# Ranking antibody Fv variants against a cyanobacterial PIN domain protein

Target, a PIN domain-containing protein from Cyanophyceae: MIGLDTNVLVRYLTRDDEEQWRIVNDLISEATEAGETCFINNIVLCELIWVLRSRYKVSRSDLIDTLERLLRVSTFIFEDKLAVQRAVLQMKQGNADFSDYLIVELNQQQECTETVTFDAKLRGLEQIRSLS

Starting Fv: VH: QVQLVQSGAEVKKPGSSVKVSCKASGGTLNYYVISWVRQAPGQGLEYLGYISVTFDKARYNQKFKGRVTITADKSTSTAYMELSSLRSEDTAVYYCARSGREEGGENAMGYWGQGTMVTVSS VL: DVVMTQSPLSLPVTLGQPASISCRSSQSLLNFLGQQLLYWFQQRPGQSPRRLIYKASNRASGVPDRFSGSGSGTDFTLKISRVEAEDVGVYYCMQSLEFPDTFGQGTKLEIK

The two are predicted to dock like this:
């Protein structure tokens, strides 16, 4: 099992650098053929989505689609796939960032009774206490 | 302004090899992918493979069954394509093309060489 | 390998009239970001191919605005709004989603 860094995923998804894209694509293809998996942690996913939004100007609907496509790649193993899936569902229903929804999901897994926030975009979610 | 200048036409016998060069003039091959494409007389385009010049890594279309080798020399800004065990059906014009970063739309074969005619006859 | 199928293979057009070339792929060319990895090339008689369109709809630098590309998934179209004499040649679509890159058969555009 090999771990993927954010920059590797950015090159793979955007193909804005053909040379680096081909190296990454070959790496992932070789891993798939060998029955090896690629690991993607929660920090990498949050950074990836932020980079795609802020630097590549990817729309919210396209970010949602990208996350869903990534989740369907059989060779990709996520640190917490269920939390990511739930965060993506919340992105479809609300206006907060992916990382905000993932934080709430991860806190619930640690049996937090609530997540406390100043972010009004999270108001109305179960187990949220908005301070604003 | 970059130009890709290829070596001259060649006439070869079946079973021999040919090595075509592709030199960057007014630019570099570093940080670029060099692809090789061929066109038989009156036919369409066929992709042979590529080299990632910075990483010295090539990948080949399996249709050629290991007969194709693609290399690059960074010091001379020249890429090479060698095709071995030549057959009459390998008679074609062979092109090199450069792909790079998306700036200016260069990320997919934005610059092409003039082509090199290779004729294989008995 | 991804099979690319062009239609028509021969396209006689009256000067100043529009032209349309179809390209179909054997599988979707959509990448993770919703981009269509479909490219169009023009080859004038006796010349090397020249890139016209990248990622299905983006006109390459120096390509006249009478050329446009459209389509998604498996079905793509190259349009020339007003054919000029210099447009004579063969037009190829190419996919670059799956190695090896593959081309359509070509469409020969002629002035009748």
């Amino acid at each position: 099992m090999i771990g993927l860094d954010t920059n590797v995923l950015v090159r793979y998804l955007t193909r804005d650098d053909e040379e680096q894209w081909r190296i990454v694509n070959d790496l992932i293809s070789e891993a798939t053929e060998a029955g090896e998996t690629c690991f993607i942690n929660n920090i990498v996913l949050c950074e990836l989505i932020w980079v795609l939004r802020s630097r590549y100007k990817v729309s919210r609907s396209d970010l949602i689609d990208t996350l869903e496509r990534l989740l369907r790649v059989s060779t990709f193993i996520f640190e917490d796939k269920l939390a990511v899936q739930r965060a993506v569902l919340q992105m479809k229903q609300g206006n907060a960032d992916f990382s905000d929804y993932l934080i709430v999901e991860l806190n619930q897994q640690q049996e937090c009774t609530e997540t406390v926030t100043f972010d009004a975009k999270l108001r109305g979610l179960e187990q949220i206490r908005s301070l604003s | 302004q970059v130009q890709l200048v290829q070596s001259g036409a060649e006439v070869k016998k079946p079973g021999s090899s040919v090595k075509v060069s592709c030199k960057a003039s007014g630019g570099t091959l570093n940080y670029y992918v060099i692809s090789w494409v061929r066109q038989a007389p009156g036919q369409g385009l066929e992709y042979l493979g590529y080299i990632s010049v910075t990483f010295d890594k090539a990948r080949y279309n399996q249709k050629f069954k290991g007969r194709v080798t693609i290399t690059a020399d960074k010091s001379t800004s020249t890429a090479y394509m060698e095709l071995s065990s030549l057959r009459s059906e390998d008679t074609a014009v062979y092109y090199c093309a450069r792909s790079g970063r998306e700036e200016g739309g260069e990320n997919a074969m934005g610059y092409w060489g003039q082509g090199t005619m290779v004729t294989v006859s008995s | 390998d991804v099979v690319m199928t062009q239609s028509p293979l021969s396209l006689p057009v009256t000067l100043g009239q529009p032209a349309s070339i179809s390209c179909r792929s054997s599988q979707s060319l959509l990448n993770f970001l919703g981009q269509q990895l479909l490219y169009w090339f023009q080859q004038r008689p006796g010349q090397s191919p020249r890139r016209l369109i990248y990622k299905a709809s983006n006109r390459a630098s120096g390509v006249p605005d009478r050329f446009s590309g459209s389509g998604s998934g498996t079905d793509f179209t190259l349009k020339i709004s007003r054919v000029e004499a210099e447009d004579v040649g063969v037009y190829y679509c190419m996919q670059s989603l799956e190695f090896p890159d593959t081309f359509g058969q070509g469409t020969k555009l002629e002035i009748k």

The site centred on target residues 12–26, where a short loop (R15, D16, D17) joins two helical stretches. The heavy chain (HC) reached along D16 to D26, with CDR-H2 gathered around target E19. The light chain (LC) met target R15 and R22 with CDR-L3, and a more hydrophobic patch around Y12 and L13 with CDR-L1.

All structures and effects here were predicted computationally, and none was measured. Binder residues carry an HC or LC prefix and are numbered sequentially along each chain, without an antibody numbering scheme. Each candidate was compared with the template, meaning the best design up to that point.

## CDR-H2 and the helix carrying target E19

Once HC S52I was made, binding was expected to drop sharply relative to the starting template. The serine had rested against target E19 and hydrogen bonded to it, whereas the isoleucine candidate could not be placed reliably on the target. A bulky, branched side chain probably did not fit so close to the helix, and serine stayed.

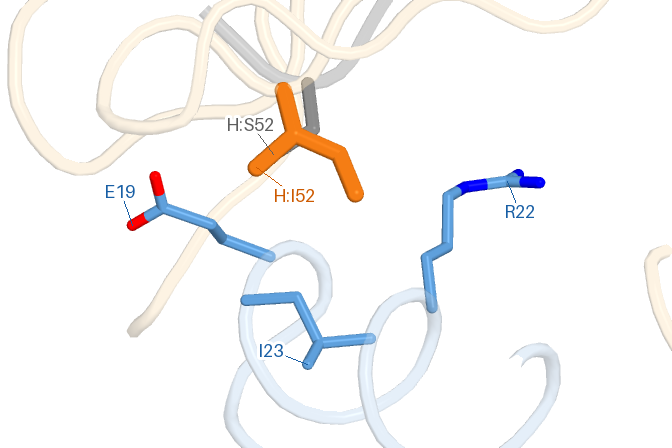
HC S52I beside target E19, R22 and I23, with the old side chain in gray, the new one in orange and target residues in blue. Throughout, dashed lines are the polar contacts of just the one model drawn; the discussion ignores those that don't recur across predictions.

HC F55Y appeared to improve predicted binding, and this candidate became the template. Phenylalanine had lain against target E19, Q20 and I23, and tyrosine kept the contacts with E19 and I23. A ring with a hydroxyl may suit this partly polar surface better, but no new contact accounted for the gain.

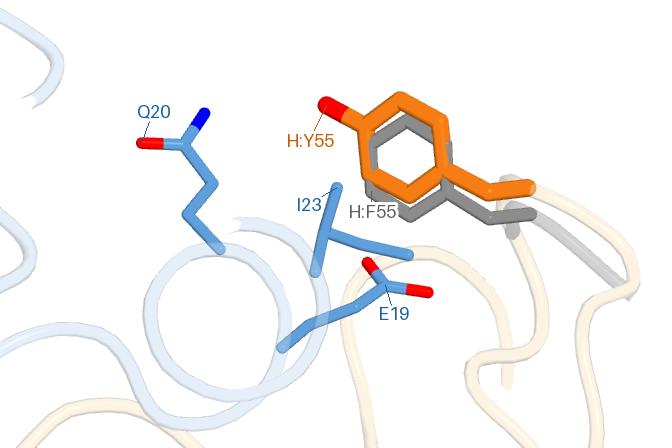
HC F55Y with target E19, Q20 and I23.

## CDR-L1 and the patch around target Y12

With LC F32R introduced, predicted affinity fell steeply. The phenylalanine had nestled among target Y12, L13, R69, L70 and V73, while its backbone hydrogen bonded to T66 and R69. The arginine candidate gave no trustworthy binding geometry and was set aside. The likely problem was putting a positive charge into a largely hydrophobic patch, right beside target R69.

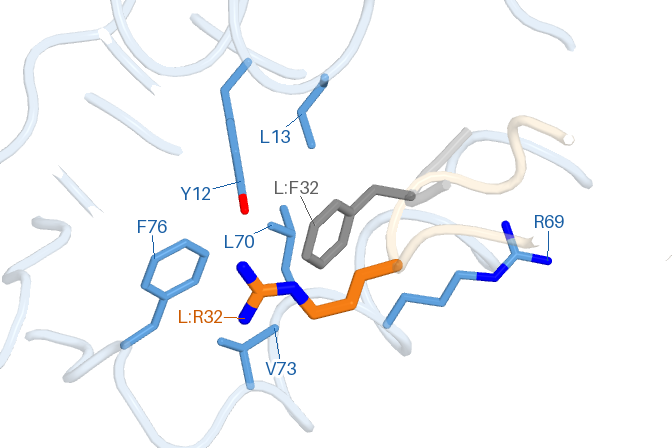
LC F32R laid onto the earlier design's pose, with target Y12, L13, R69, L70, V73 and F76.

## The HC loops at the acidic stretch

Relative to the template, HC Y31G together with HC A108P seemed to favor complex formation in the model, and both edits were carried forward. HC position 31, in CDR-H1, only grazed target E19 before and after. In CDR-H3, the alanine had lacked a consistent contact, while proline brushed target R15, E18 and R22.

Elsewhere, HC Y55 gained packing and a hydrogen bond with target Q20, and HC R59 settled against target D26, while HC R101 lost its packing and salt bridge with target D17. Proline may have stiffened the loop in a useful shape, but this candidate could not separate the two edits.

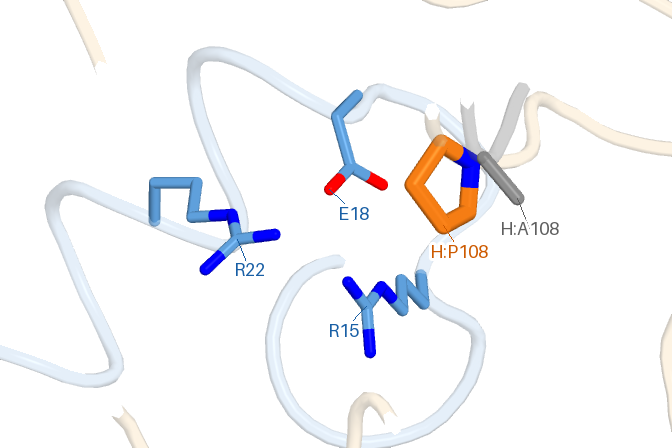
HC A108P with target R15, E18 and R22.

The HC T54S candidate kept about the same predicted affinity and was not adopted. Like threonine, serine hydrogen bonded to target E19 through both backbone and side chain, which suggested that the threonine methyl group was dispensable. A contact between LC L33 and target L52 disappeared at no evident cost.

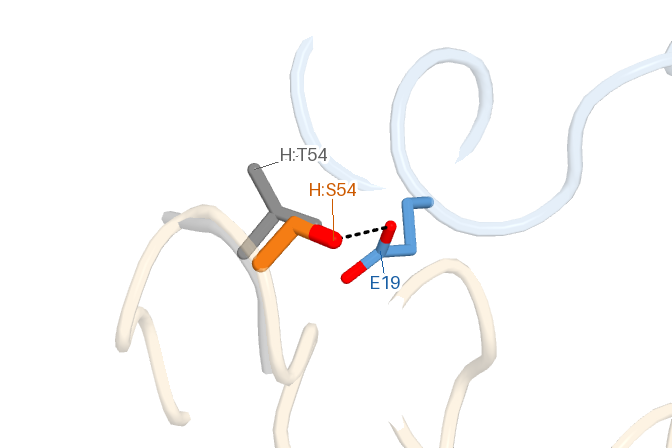
HC T54S with target E19.

Once HC T54S was combined with HC E106W, binding was expected to decrease greatly, so the template stood. HC E106 had packed against target D17 and E18 and hydrogen bonded to the E18 backbone, despite the like charge on D17. With both edits, the complex could not be modelled with confidence. Since HC T54S alone had been neutral, tryptophan was the likely cause, perhaps because its large ring could not take the glutamate's place against the target loop.

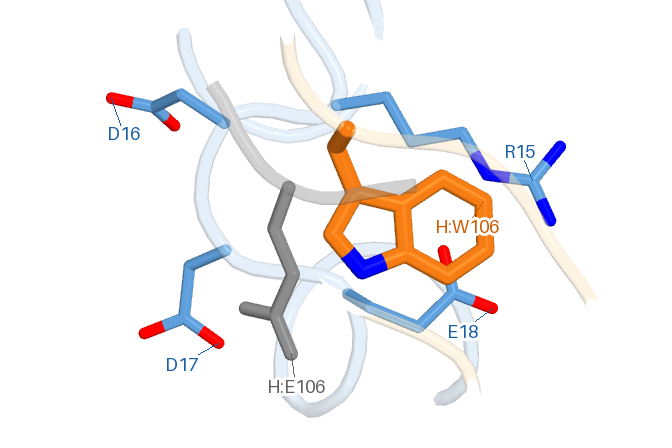
HC E106W with target R15, D16, D17 and E18.

## Both chains at target R22

LC D101E appeared to have little effect on predicted binding, and aspartate was retained. Either acid at this CDR-L3 position formed a salt bridge with target R22, so the charge seemed to matter more than the side chain's length. LC S96 lost its hydrogen bond to the same arginine without a clear penalty.

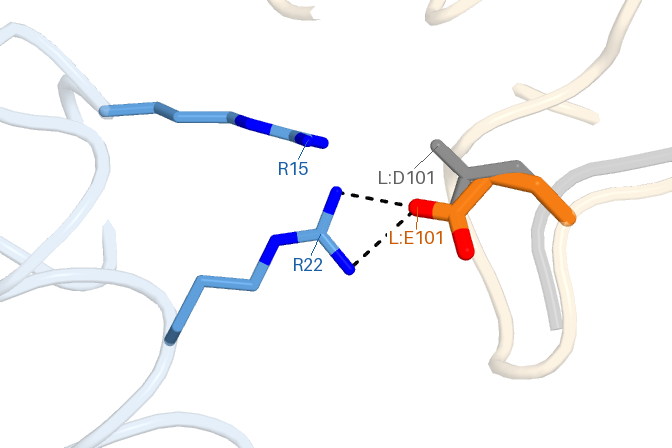
LC D101E with target R15 and R22.

With HC Y50Q introduced, modelled affinity fell, and the edit was dropped. The CDR-H2 tyrosine had leaned on target R22 while hydrogen bonding to D26, one helical turn along. Glutamine still touched R22 and hydrogen bonded to it, but no longer reached D26. The longer, rigid tyrosine was probably better at spanning the two.

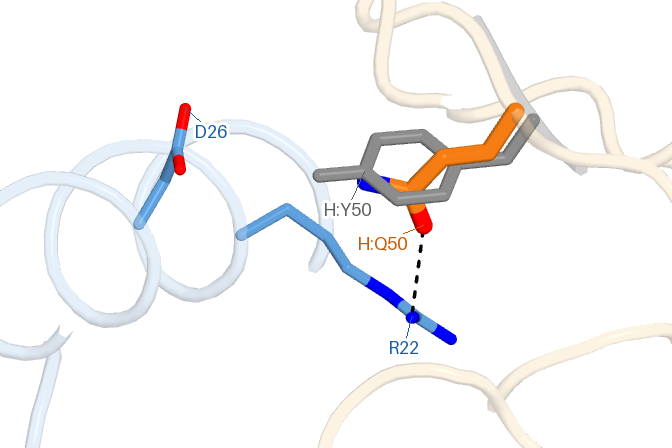
HC Y50Q with target R22 and D26.

## The HC loops along target D16 to I23

The HC Y32T candidate held on to its predicted affinity without displacing the template. Both residues at this CDR-H1 position only skimmed target E19, consistent with a peripheral role. HC E106 exchanged a hydrogen bond to the target E18 backbone for one to the D16 backbone. LC N31 and LC Q35 gained bonds to the backbones of target L13 and T14, respectively, but these shifts brought no net benefit.

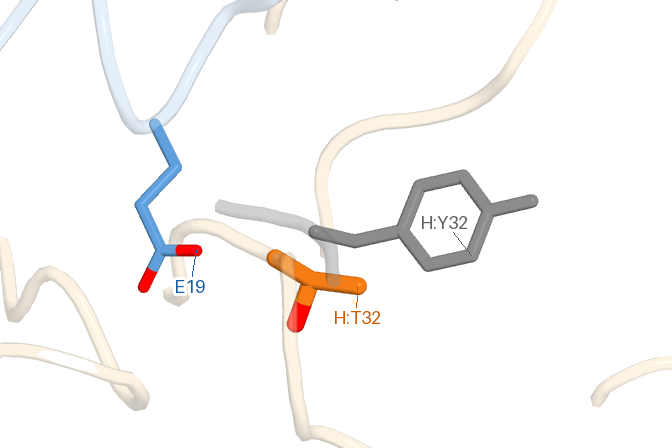
HC Y32T with target E19.

Once HC Y55I and HC G105M were both in place, binding was expected to stay level, and neither was kept. Isoleucine retained the contact with target I23 but gave up tyrosine's packing on E19 and Q20 and its hydrogen bond to Q20. Methionine lay against target D16, which the CDR-H3 glycine had hardly reached. Other gains included a salt bridge from HC K57 to target E30. Gains and losses may have cancelled, though neither edit was tested alone.

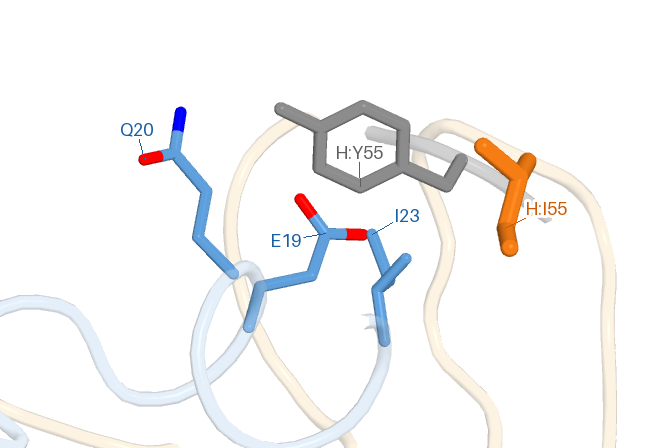
HC Y55I with target E19, Q20 and I23.

HC S52A appeared to strengthen predicted binding and went into the template. By this stage the serine merely packed on target E19, without the hydrogen bond seen at the start. Alanine kept that packing and added target I23. Taken with the isoleucine result, this suggested a tight space where shedding an unused hydroxyl helped but extra bulk did not.

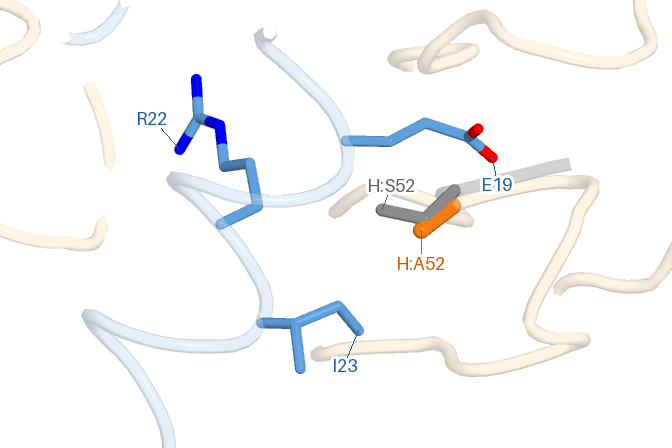
HC S52A with target E19, R22 and I23.

With HC Y55K introduced, computed affinity fell, so tyrosine stayed. Lysine touched target I23 and made a backbone hydrogen bond to E19, but lost the ring's packing on E19 and Q20 and the bond to Q20. It formed no salt bridge with E19 either. A broad aromatic face seemed more useful here than a complementary charge.

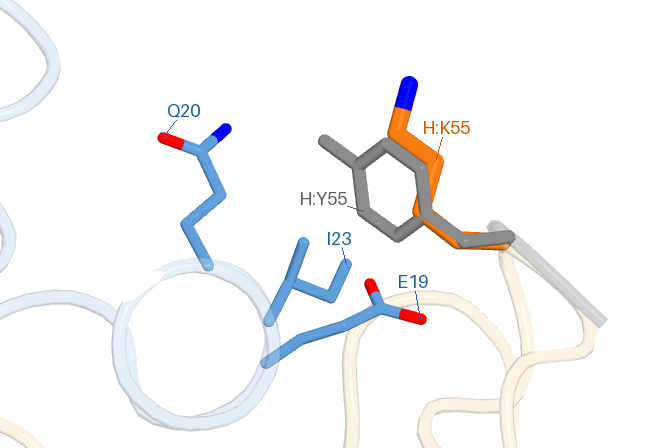
HC Y55K with target E19, Q20 and I23.

Relative to the template, the reversal HC P108A seemed to disfavor the predicted complex, and proline was retained. Its light contacts with target R15, E18 and R22 vanished with alanine. HC Y50 and HC E106 also lost hydrogen bonds to the backbones of target R22 and E18, respectively, although HC R101 regained packing on target D17. Because proline touched so little itself, its benefit on this template probably came from positioning nearby residues.

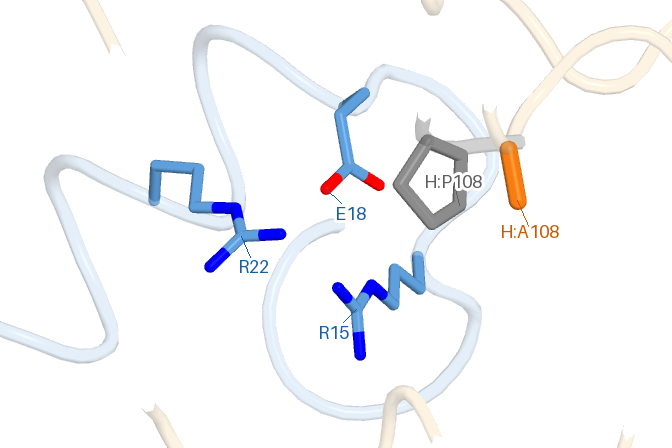
HC P108A with target R15, E18 and R22.

## The LC loops and CDR-H3 around target Y12 to W21

The LC N31Y candidate gained predicted affinity and became the template. Asparagine had made only glancing contact with target L13 and R69. Tyrosine packed against target Y12 and W21, and hydrogen bonded to both the Y12 backbone and W21. Its length and hydroxyl-tipped ring plausibly let it reach aromatic neighbours while satisfying polar groups.

The rest of CDR-L1 adjusted too. LC L33 picked up target V58 and LC Q35 bonded to the target L13 backbone, while LC F32 lost its contact with target V73 and its backbone bonds to T66 and R69.

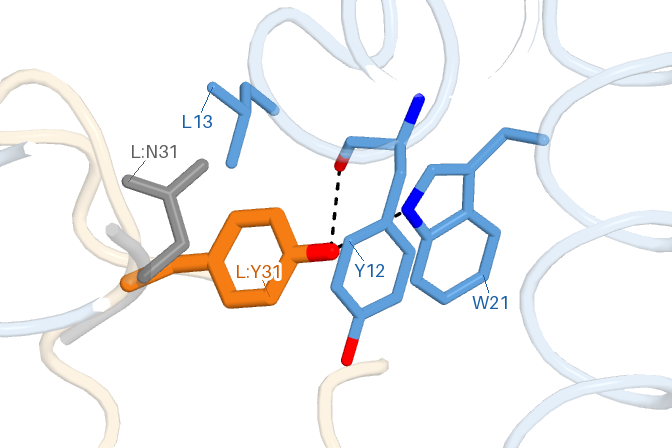
LC N31Y with target Y12, L13 and W21.

Once HC G104R and LC K55V were made together, binding was expected to remain about level, and the template was unchanged. Arginine, like the glycine before it, only grazed target D16 and formed no salt bridge. In CDR-L2, valine lost the lysine's faint contacts with target T14 and R15. Both positions seemed to lie at the rim of the interface.

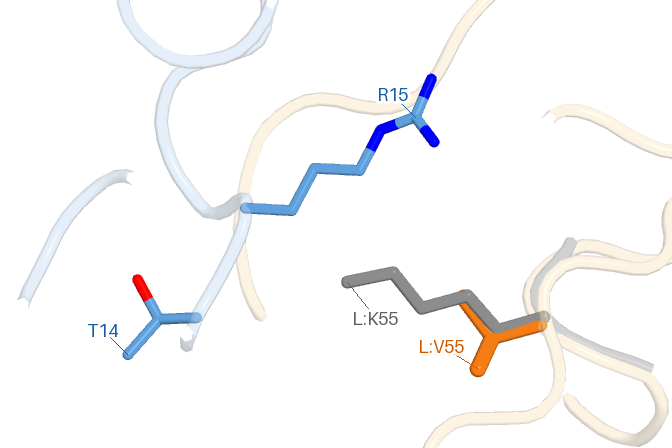
LC K55V with target T14 and R15.

LC L37Q appeared to leave predicted binding much as it was, so leucine stayed. That CDR-L1 leucine had scarcely met target R15, whereas glutamine packed against it and made a hydrogen bond. Meanwhile, LC L33 lost its contact with target L13. That loss, or the cost of stripping water from the amide, may have offset the new bond.

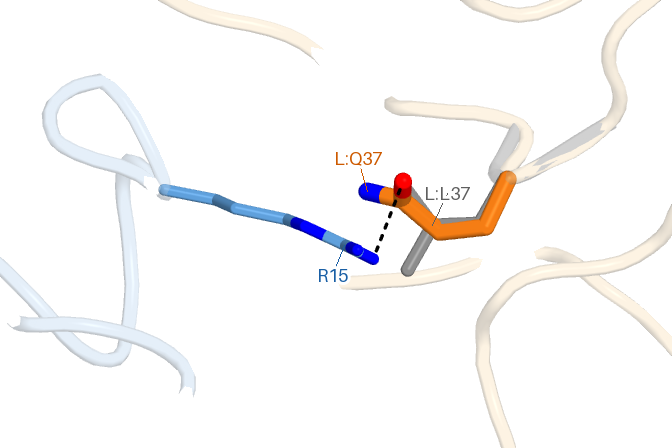
LC L37Q with target R15.

With HC P108A introduced again, now on the template containing LC Y31, predicted affinity held steady, and the edit was not taken up. Proline had packed on target E18, while alanine made no lasting contact. HC G100 gained a backbone hydrogen bond with target E18, and HC R101 recovered its packing and salt bridge with target D17. In exchange, HC Y55 let go of target Q20 and HC R59 stopped packing on target D26. The two arrangements seemed comparable here, so proline's advantage apparently depended on the template.

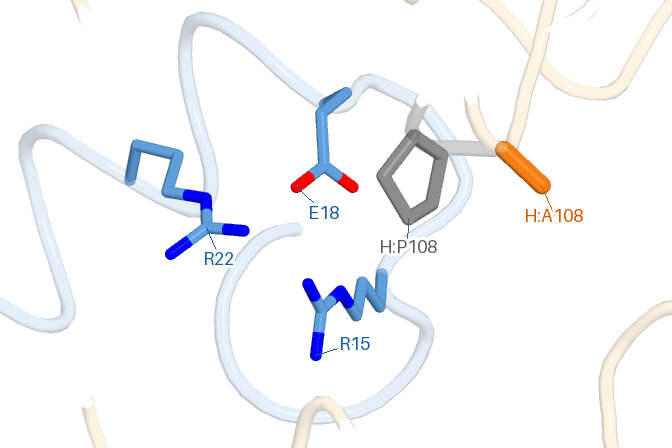
HC P108A in the LC Y31 background, with target R15, E18 and R22.

## The interface as a whole

The top-ranked design carried HC Y31G, HC S52A, HC F55Y, HC A108P and LC N31Y. It was predicted to bind far better than the starting Fv, and its interface was modelled with confidence.

Final Fv: VH: QVQLVQSGAEVKKPGSSVKVSCKASGGTLNGYVISWVRQAPGQGLEYLGYIAVTYDKARYNQKFKGRVTITADKSTSTAYMELSSLRSEDTAVYYCARSGREEGGENPMGYWGQGTMVTVSS VL: DVVMTQSPLSLPVTLGQPASISCRSSQSLLYFLGQQLLYWFQQRPGQSPRRLIYKASNRASGVPDRFSGSGSGTDFTLKISRVEAEDVGVYYCMQSLEFPDTFGQGTKLEIK

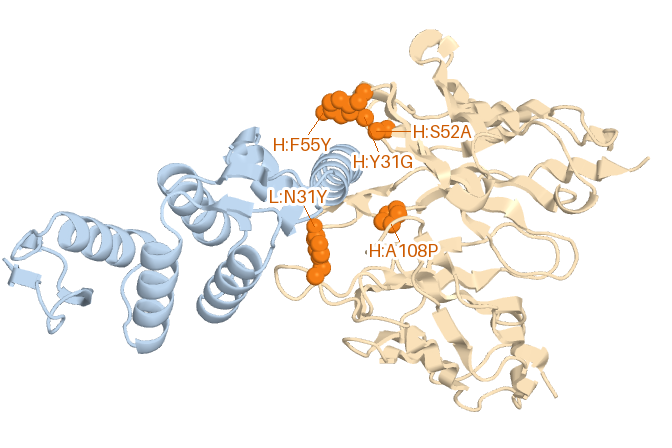
The whole final complex, with the target in pale blue, the binder in pale orange and side chains that differ from the start as orange spheres.

Along the target helix from E19 to D26, the predictions favored a small residue flanked by aromatics in CDR-H2. That meant alanine at HC 52, tyrosine at HC 50 against target R22, and tyrosine at HC 55 across target E19, Q20 and I23. Either threonine or serine at HC 54 supplied a hydroxyl for target E19, and HC K57 and HC R59, which were never varied, paired with target D26.

On the LC side, they favored tyrosine at LC 31 against target Y12 and W21, phenylalanine at LC 32 in the hydrophobic patch, and either acid at LC 101 opposite target R22. In CDR-H3, they supported keeping glutamate at HC 106 despite its acidic neighbours, while proline at HC 108 helped on one template and was neutral on another. HC Y31G was never assessed alone.

The edits to avoid, according to the predictions, were added bulk at HC 52 and probably HC 106, a positive charge in place of the ring at LC 32 or HC 55, and glutamine at HC 50. Edits at the rim, at HC 32, HC 104, LC 37 and LC 55, offered no clear predicted gain, even when they added a hydrogen bond.